Student: A phenylalanine sits on a strand of our target, just past a short loop. The target is a lipid/polyisoprenoid-binding YceI-like domain-containing protein from Alphaproteobacteria, with this sequence: MLTGRAFLASLCAVLLGAASPAGTTYAVDAAASSVSAKVPFLGFGSKTAGFPDLAGTIRLSPDDPRRIDLDVRLNARALTAPDNLTRERLRGEKFFWVEKYPTVRFKGRRMVLRDARSGTVEGTLTARGVSQPVTLQVAFDTPPGTVAPGQPLTLTGETRIDRRDFGMTAYSLIVGKTVTIRLKARLRPVA

The starting design is a 63-residue minibinder: EEEEISEEEEEEFEDQADFVLEDFPGDREELAKILIKFYFVNGGKLSPQVKRLFKKILKRLSQ

A model of the two together, with the target as the first chain:
Amino acid sequence: MLTGRAFLASLCAVLLGAASPAGTTYAVDAAASSVSAKVPFLGFGSKTAGFPDLAGTIRLSPDDPRRIDLDVRLNARALTAPDNLTRERLRGEKFFWVEKYPTVRFKGRRMVLRDARSGTVEGTLTARGVSQPVTLQVAFDTPPGTVAPGQPLTLTGETRIDRRDFGMTAYSLIVGKTVTIRLKARLRPVA
Amino acid sequence: EEEEISEEEEEEFEDQADFVLEDFPGDREELAKILIKFYFVNGGKLSPQVKRLFKKILKRLSQ
């Protein structure tokens, strides 16, 4: 019987081995980190929003480098822009609608490295109450497999999305559809 | 022949024109030069809606 007690004991041993160590957990150092969203404006310019109020964690699994638990939250109410009028528009109903949707969140669950320090993270971006799958192109400043315990790490990431997929369809004649999102995350080990 | 547009569509054009003018609060002459250059370089490729918007903005800048 494949479902007997010996089977359960084998599963417990495998689970204990896979869970130990559970991985290194890092917290995002907001002061040394940045997130921006850039969109074409008038075909030969751009508008960039910044998100200085961010928080997040990432768990890296040395035993399984594909499995990660990246969770980044941005307080959209605190977004910045190059001028006050742009900031007010981005906060409004036609864009982030921060009074109704104050949080932008990315949850990354799978990382595939192409080399020692760069690859992709698959995950879900939630903005303006809409969730969409996204792929983040990522790079680490140091190969994550070689980082000494207790050492900080820097992750950079980039992705492109279509703002219309999040219900941001206004100003189609002057604001482009493709938003380039860039992340620089300074990661400090949780003690 | 100009296509008749609704009051709602005209308001959308006005709102987009306002956005451009408010977003470029500095040198109005510089904005006009940028828009005129863009219009001449791309005029044949621009949609009627974009042409209407640019004409509206340029008219406001000339006032």

How do they meet?

Tutor: Every structure and outcome here is computed, and none comes from a binding measurement. Your phenylalanine is target F44, which meets the binder's second helix. The first helix lies against target F41, the helical residues L85, T86 and R89, and a loop carrying Y171, L173 and I174. The third helix also reaches that loop.

Student: The first trial swaps Q to N at position 16 and F to L at position 19, both in the first helix. What happens?

Tutor: The pair is predicted to bind better, and both swaps stay. Binder Q16 hydrogen-bonds to the backbone of target L173, while the shorter N16 bonds to that of I174 as well. Binder L19 keeps the phenylalanine's contacts with target F41, R89, Y171 and I174. The added bond may help, but neither swap is tested alone.

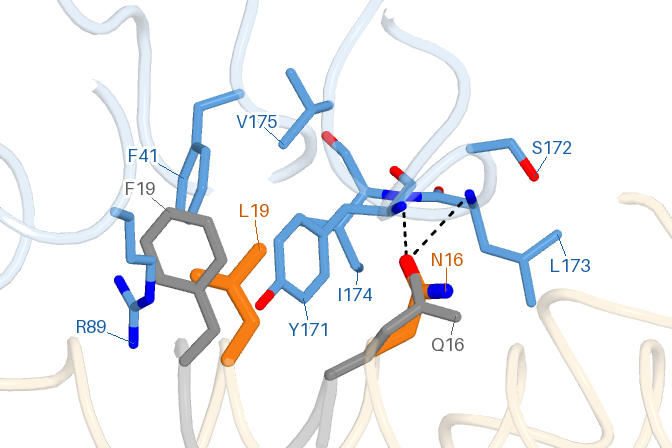
Q to N at position 16 and F to L at position 19, old side chains gray and new orange, with target residues including F41, L173 and I174 in blue. Only one of the repeated predictions is pictured each time, with dashes for its possible hydrogen bonds; a bond that most other predictions lack is treated as absent in the text.

Student: What about D to L at position 23, in the first helix, with F to Y at position 54, in the third?

Tutor: Predicted binding is about the same, so neither is kept. Binder D23 forms salt bridges with target K47 and R89 but sits near the like charge of D83. Leucine trades these for packing against target L85, T86 and R89, plus a backbone hydrogen bond to K47. Binder F54 only grazes target I174, whereas Y54 hydrogen-bonds to the backbone of L42. The swaps could be neutral or could cancel.

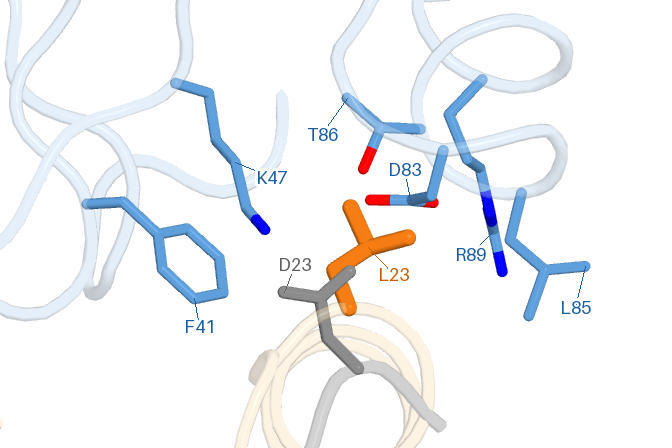
D to L at position 23, with target K47, D83, L85 and R89.

Student: And D to L at position 23 with L to V at position 53?

Tutor: That is a far better predicted binder, and it becomes the best design so far. Binder L23 again replaces salt bridges with packing on the target helix, while V53, in the third helix, touches target L173 and I174 as leucine does. Moving an acid away from target D83 plausibly helps, though the smaller valine may contribute too.

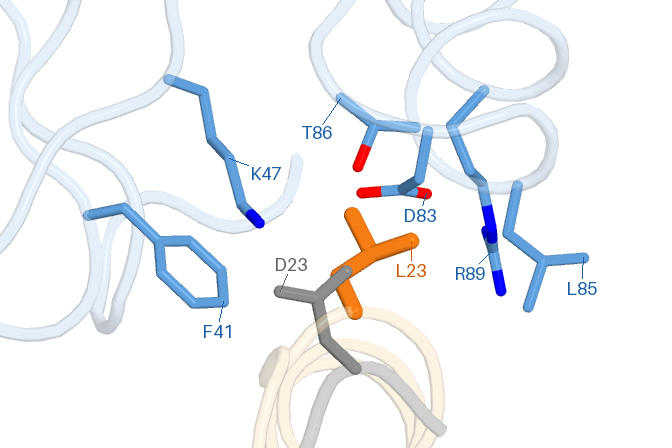
D to L at position 23, among target F41, L85, T86 and R89.

Student: Next is D to E at position 15, in the first helix.

Tutor: The prediction hardly moves, and D15 stays. Either acid rests against target Y171, so the extra length seems to add nothing.

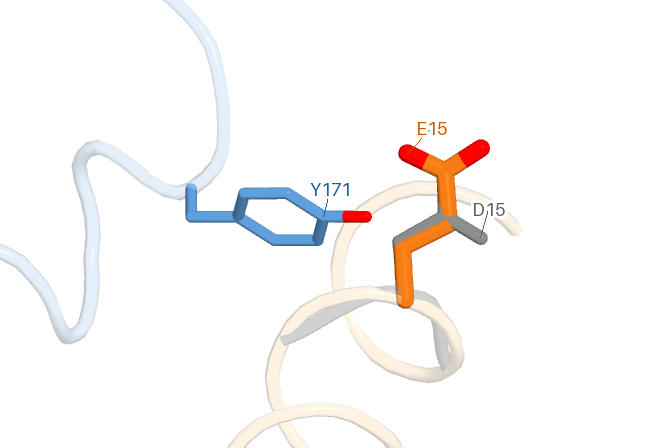
D to E at position 15, beside target Y171.

Student: How does I to K at position 34, in the second helix, fare?

Tutor: It is predicted to bind better and is carried forward. Both side chains lie against target F44, but binder F24 and L35 now join in there, and binder F38 reaches target G43. Lysine can offer its carbon chain to a ring while leaving its charged tip in water, which may suit this spot.

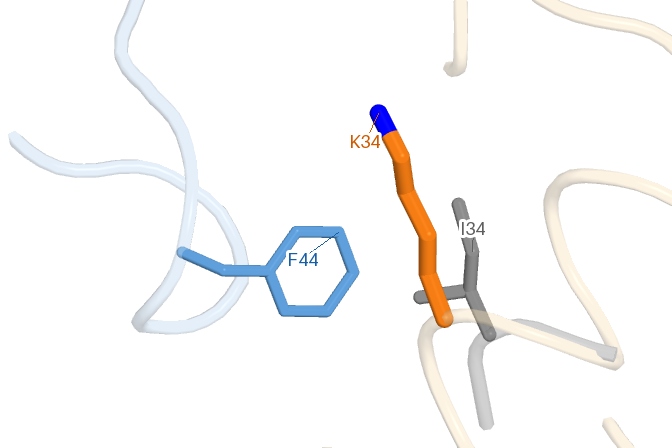
I to K at position 34, beside target F44.

Student: Then D to Y at position 15 and F to V at position 38?

Tutor: Together they make a poorer predicted binder and are dropped. Binder Y15 contacts target Y171 as aspartate does. In the second helix, binder F38 spans target G43 and F44, but valine reaches only F44. Binder L35 also loses target F44, and binder F54 loses I174. Thinner packing is a reasonable explanation, though the tyrosine cannot be cleared.

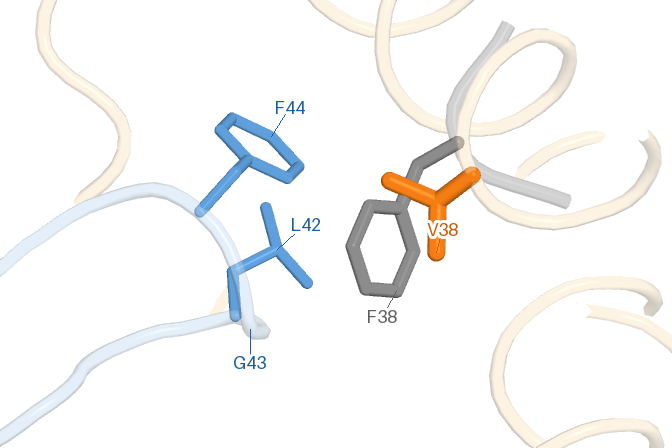
F to V at position 38, with target L42, G43 and F44.

Student: What comes of N to S at position 16 with L to I at position 35?

Tutor: This design is predicted to bind worse, so it is set aside. Binder S16 still touches target I174 but loses Y171, L173 and the hydrogen bonds to the loop's backbone. In the second helix, binder I35 keeps target F44 and loses L42. Serine is probably too short to bond as asparagine does, although either swap could be responsible.

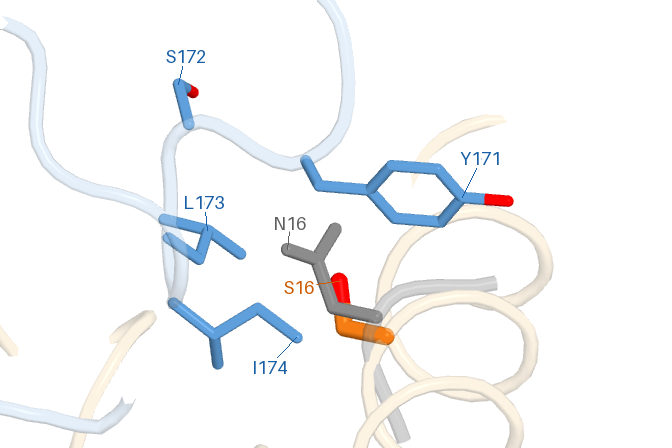
N to S at position 16, with target Y171, S172, L173 and I174.

Student: And reversing a charge, K to E at position 34?

Tutor: It is an equally good predicted binder, roughly, and K34 remains. Glutamate also leans on target F44, and binder F24 picks up target L42. Since either charge serves, the advantage over isoleucine may come from a flexible side chain with a polar end.

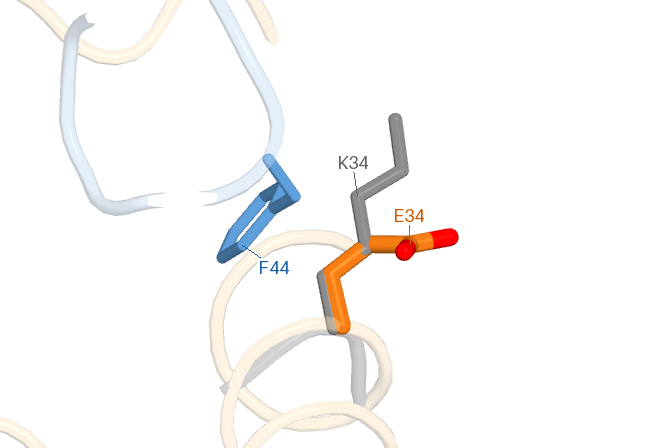
K to E at position 34, beside target F44.

Student: With K34 in place, what does D to E at position 15 do?

Tutor: Predicted binding is essentially unchanged, so aspartate stays. D15 packs against target Y171 while glutamate merely brushes it, suggesting that this contact counts for little.

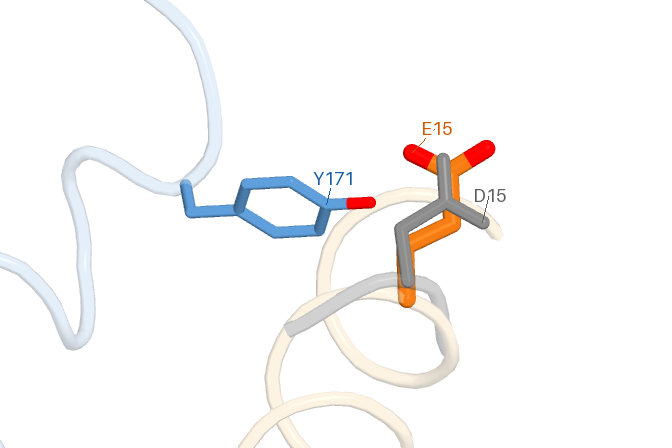
D to E at position 15, near target Y171.

Student: Now L to A at position 35, on its own?

Tutor: Alanine gives a better predicted binder, the new best design so far. Binder L35 touches target L42 and F44, and A35 only F44. Around it, binder V20 trades target L42 for F41 and F44, and binder L31 gains F44, while binder F38 loses F44 and E22 loses target L85. The small side chain may let the F44 ring settle among different neighbours.

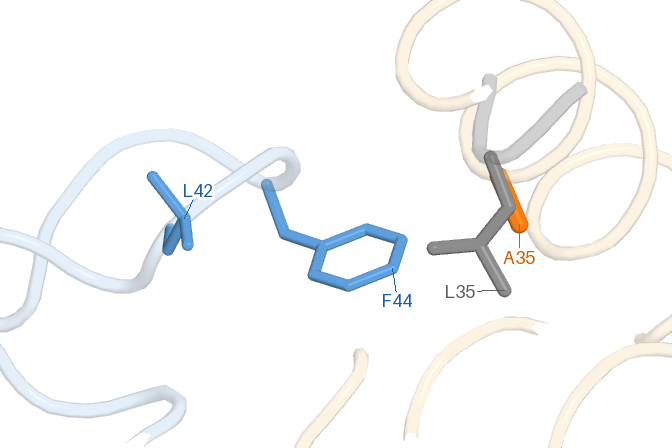
L to A at position 35, with target L42 and F44.

Student: What about F to Y at position 54, this time alone?

Tutor: It is predicted to bind far worse, and F54 is retained. That phenylalanine sits against target F44 and I174. The tyrosine variant cannot be placed reliably on the target, so there are no new contacts to read. A hydroxyl may be costly in such greasy surroundings. Tyrosine does find a hydrogen bond in the earlier paired trial, where its neighbours differ and L23 may mask a cost.

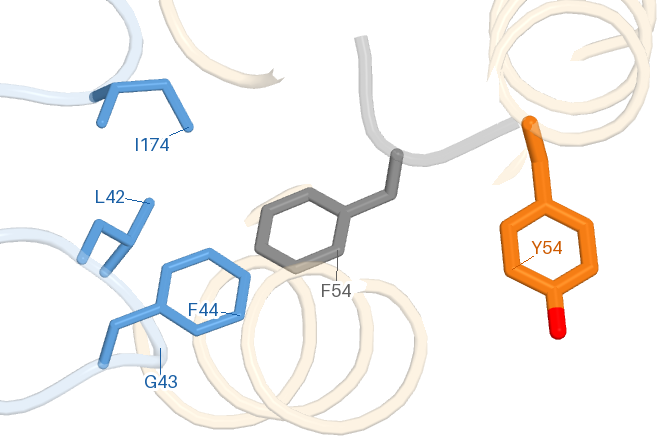
F to Y at position 54, with the variant laid onto the earlier design's pose beside target L42, F44 and I174.

Student: And D to E at position 15 in the design carrying A35?

Tutor: It is predicted to bind about as well, and is not adopted. Both acids contact target Y171, and binder L23 loses target T86 with little apparent effect.

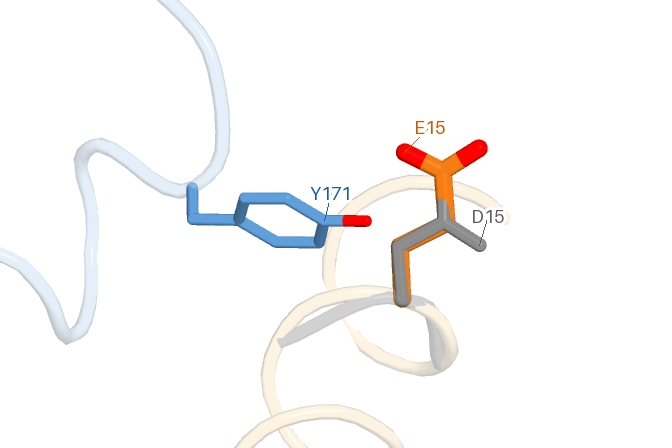
D to E at position 15, next to target Y171.

Student: Next, N to M at position 16 with I to S at position 57.

Tutor: The result is a far poorer predicted binder, and both are discarded. Before the swaps, binder N16 bonds to the target loop's backbone and I57, in the third helix, only skims target F44. Afterwards no dependable pose emerges. Methionine lacks the amide for those bonds, while serine might weaken the binder's own helix, and the effects cannot be separated.

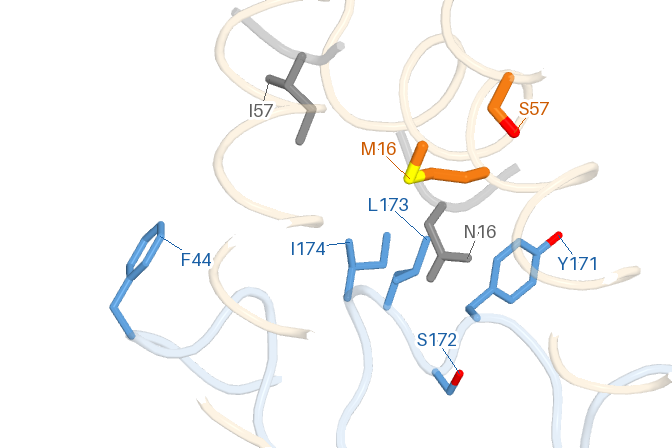
N to M at position 16 and I to S at position 57, with target F44, Y171, L173 and I174.

Student: How about L to F at position 23 with I to L at position 57?

Tutor: These are predicted to bind far worse, and neither is kept. Binder L23 fits among target F41, L85, T86 and R89, whereas the variant's placement is too uncertain to give contacts. A rigid ring may crowd that space, but position 57 changes in this trial too and could matter despite its faint target contact.

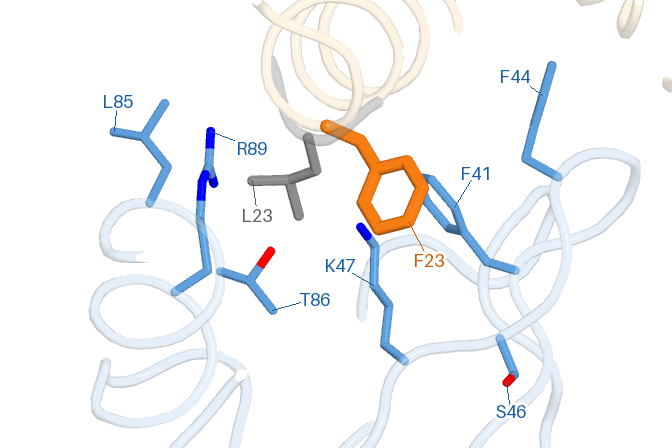
L to F at position 23, with the variant laid onto the earlier design's pose among target F41, L85, T86 and R89.

Student: And F to H at position 38 with F to E at position 40, both in the second helix?

Tutor: That makes a much poorer predicted binder, so the best design so far stands. The binder shifts on the target. Where F38 touches target L42 and G43, H38 meets P40, F41, L42, I174 and V175 and hydrogen-bonds to the L42 backbone. Meanwhile binder N16 loses its packing against target I174, and binder L19 loses F41. Position 40 has no lasting target contact either way, so glutamate might act through the binder's fold. The contacts don't settle which swap is at fault.

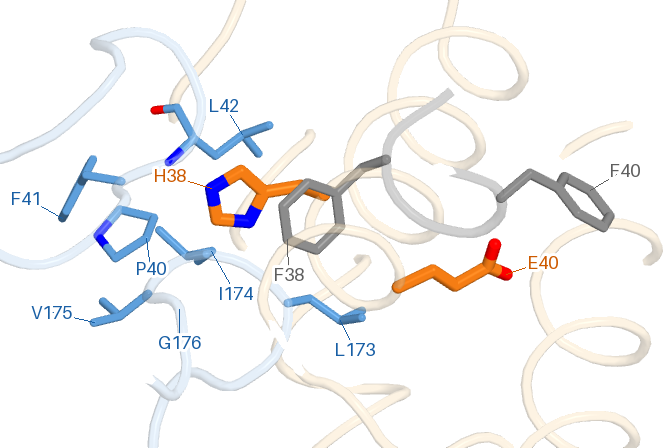
F to H at position 38 and F to E at position 40, with the old binder laid onto the new pose near target P40, F41, L42, I174 and V175.

Student: Which design is best overall?

Tutor: The one carrying N16, L19, L23, K34, A35 and V53. It has a confidently modelled interface and is predicted to bind far better than the start: EEEEISEEEEEEFEDNADLVLELFPGDREELAKKAIKFYFVNGGKLSPQVKRVFKKILKRLSQ

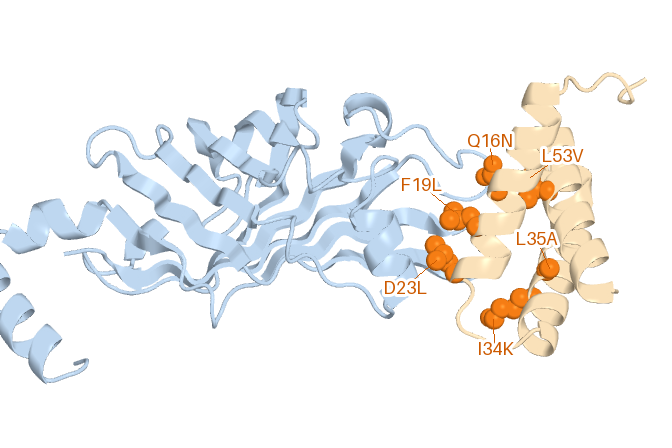
The whole final complex, target pale blue and binder pale orange, with side chains that differ from the start as orange spheres.

Student: So what does this target want from a binder?

Tutor: The predictions favor a largely nonpolar face with a well-placed amide. That amide is binder N16, bonding to the backbone of target L173 and I174, with binder F13, V50 and V53 packed against the same loop. Leucines at binder positions 19 and 23 cover target F41 and the helix bearing R89, though the swaps at 16, 19, 23 and 53 are only seen in pairs.

Around target F44, the predictions favor a small residue at binder position 35, a flexible one of either charge at 34, and phenylalanine at 54. Either acid serves at 15. They argue against tyrosine at 54 and, less certainly because the swaps come paired, against losing the amide at 16, putting a ring at 23, or replacing the phenylalanines at 38 and 40.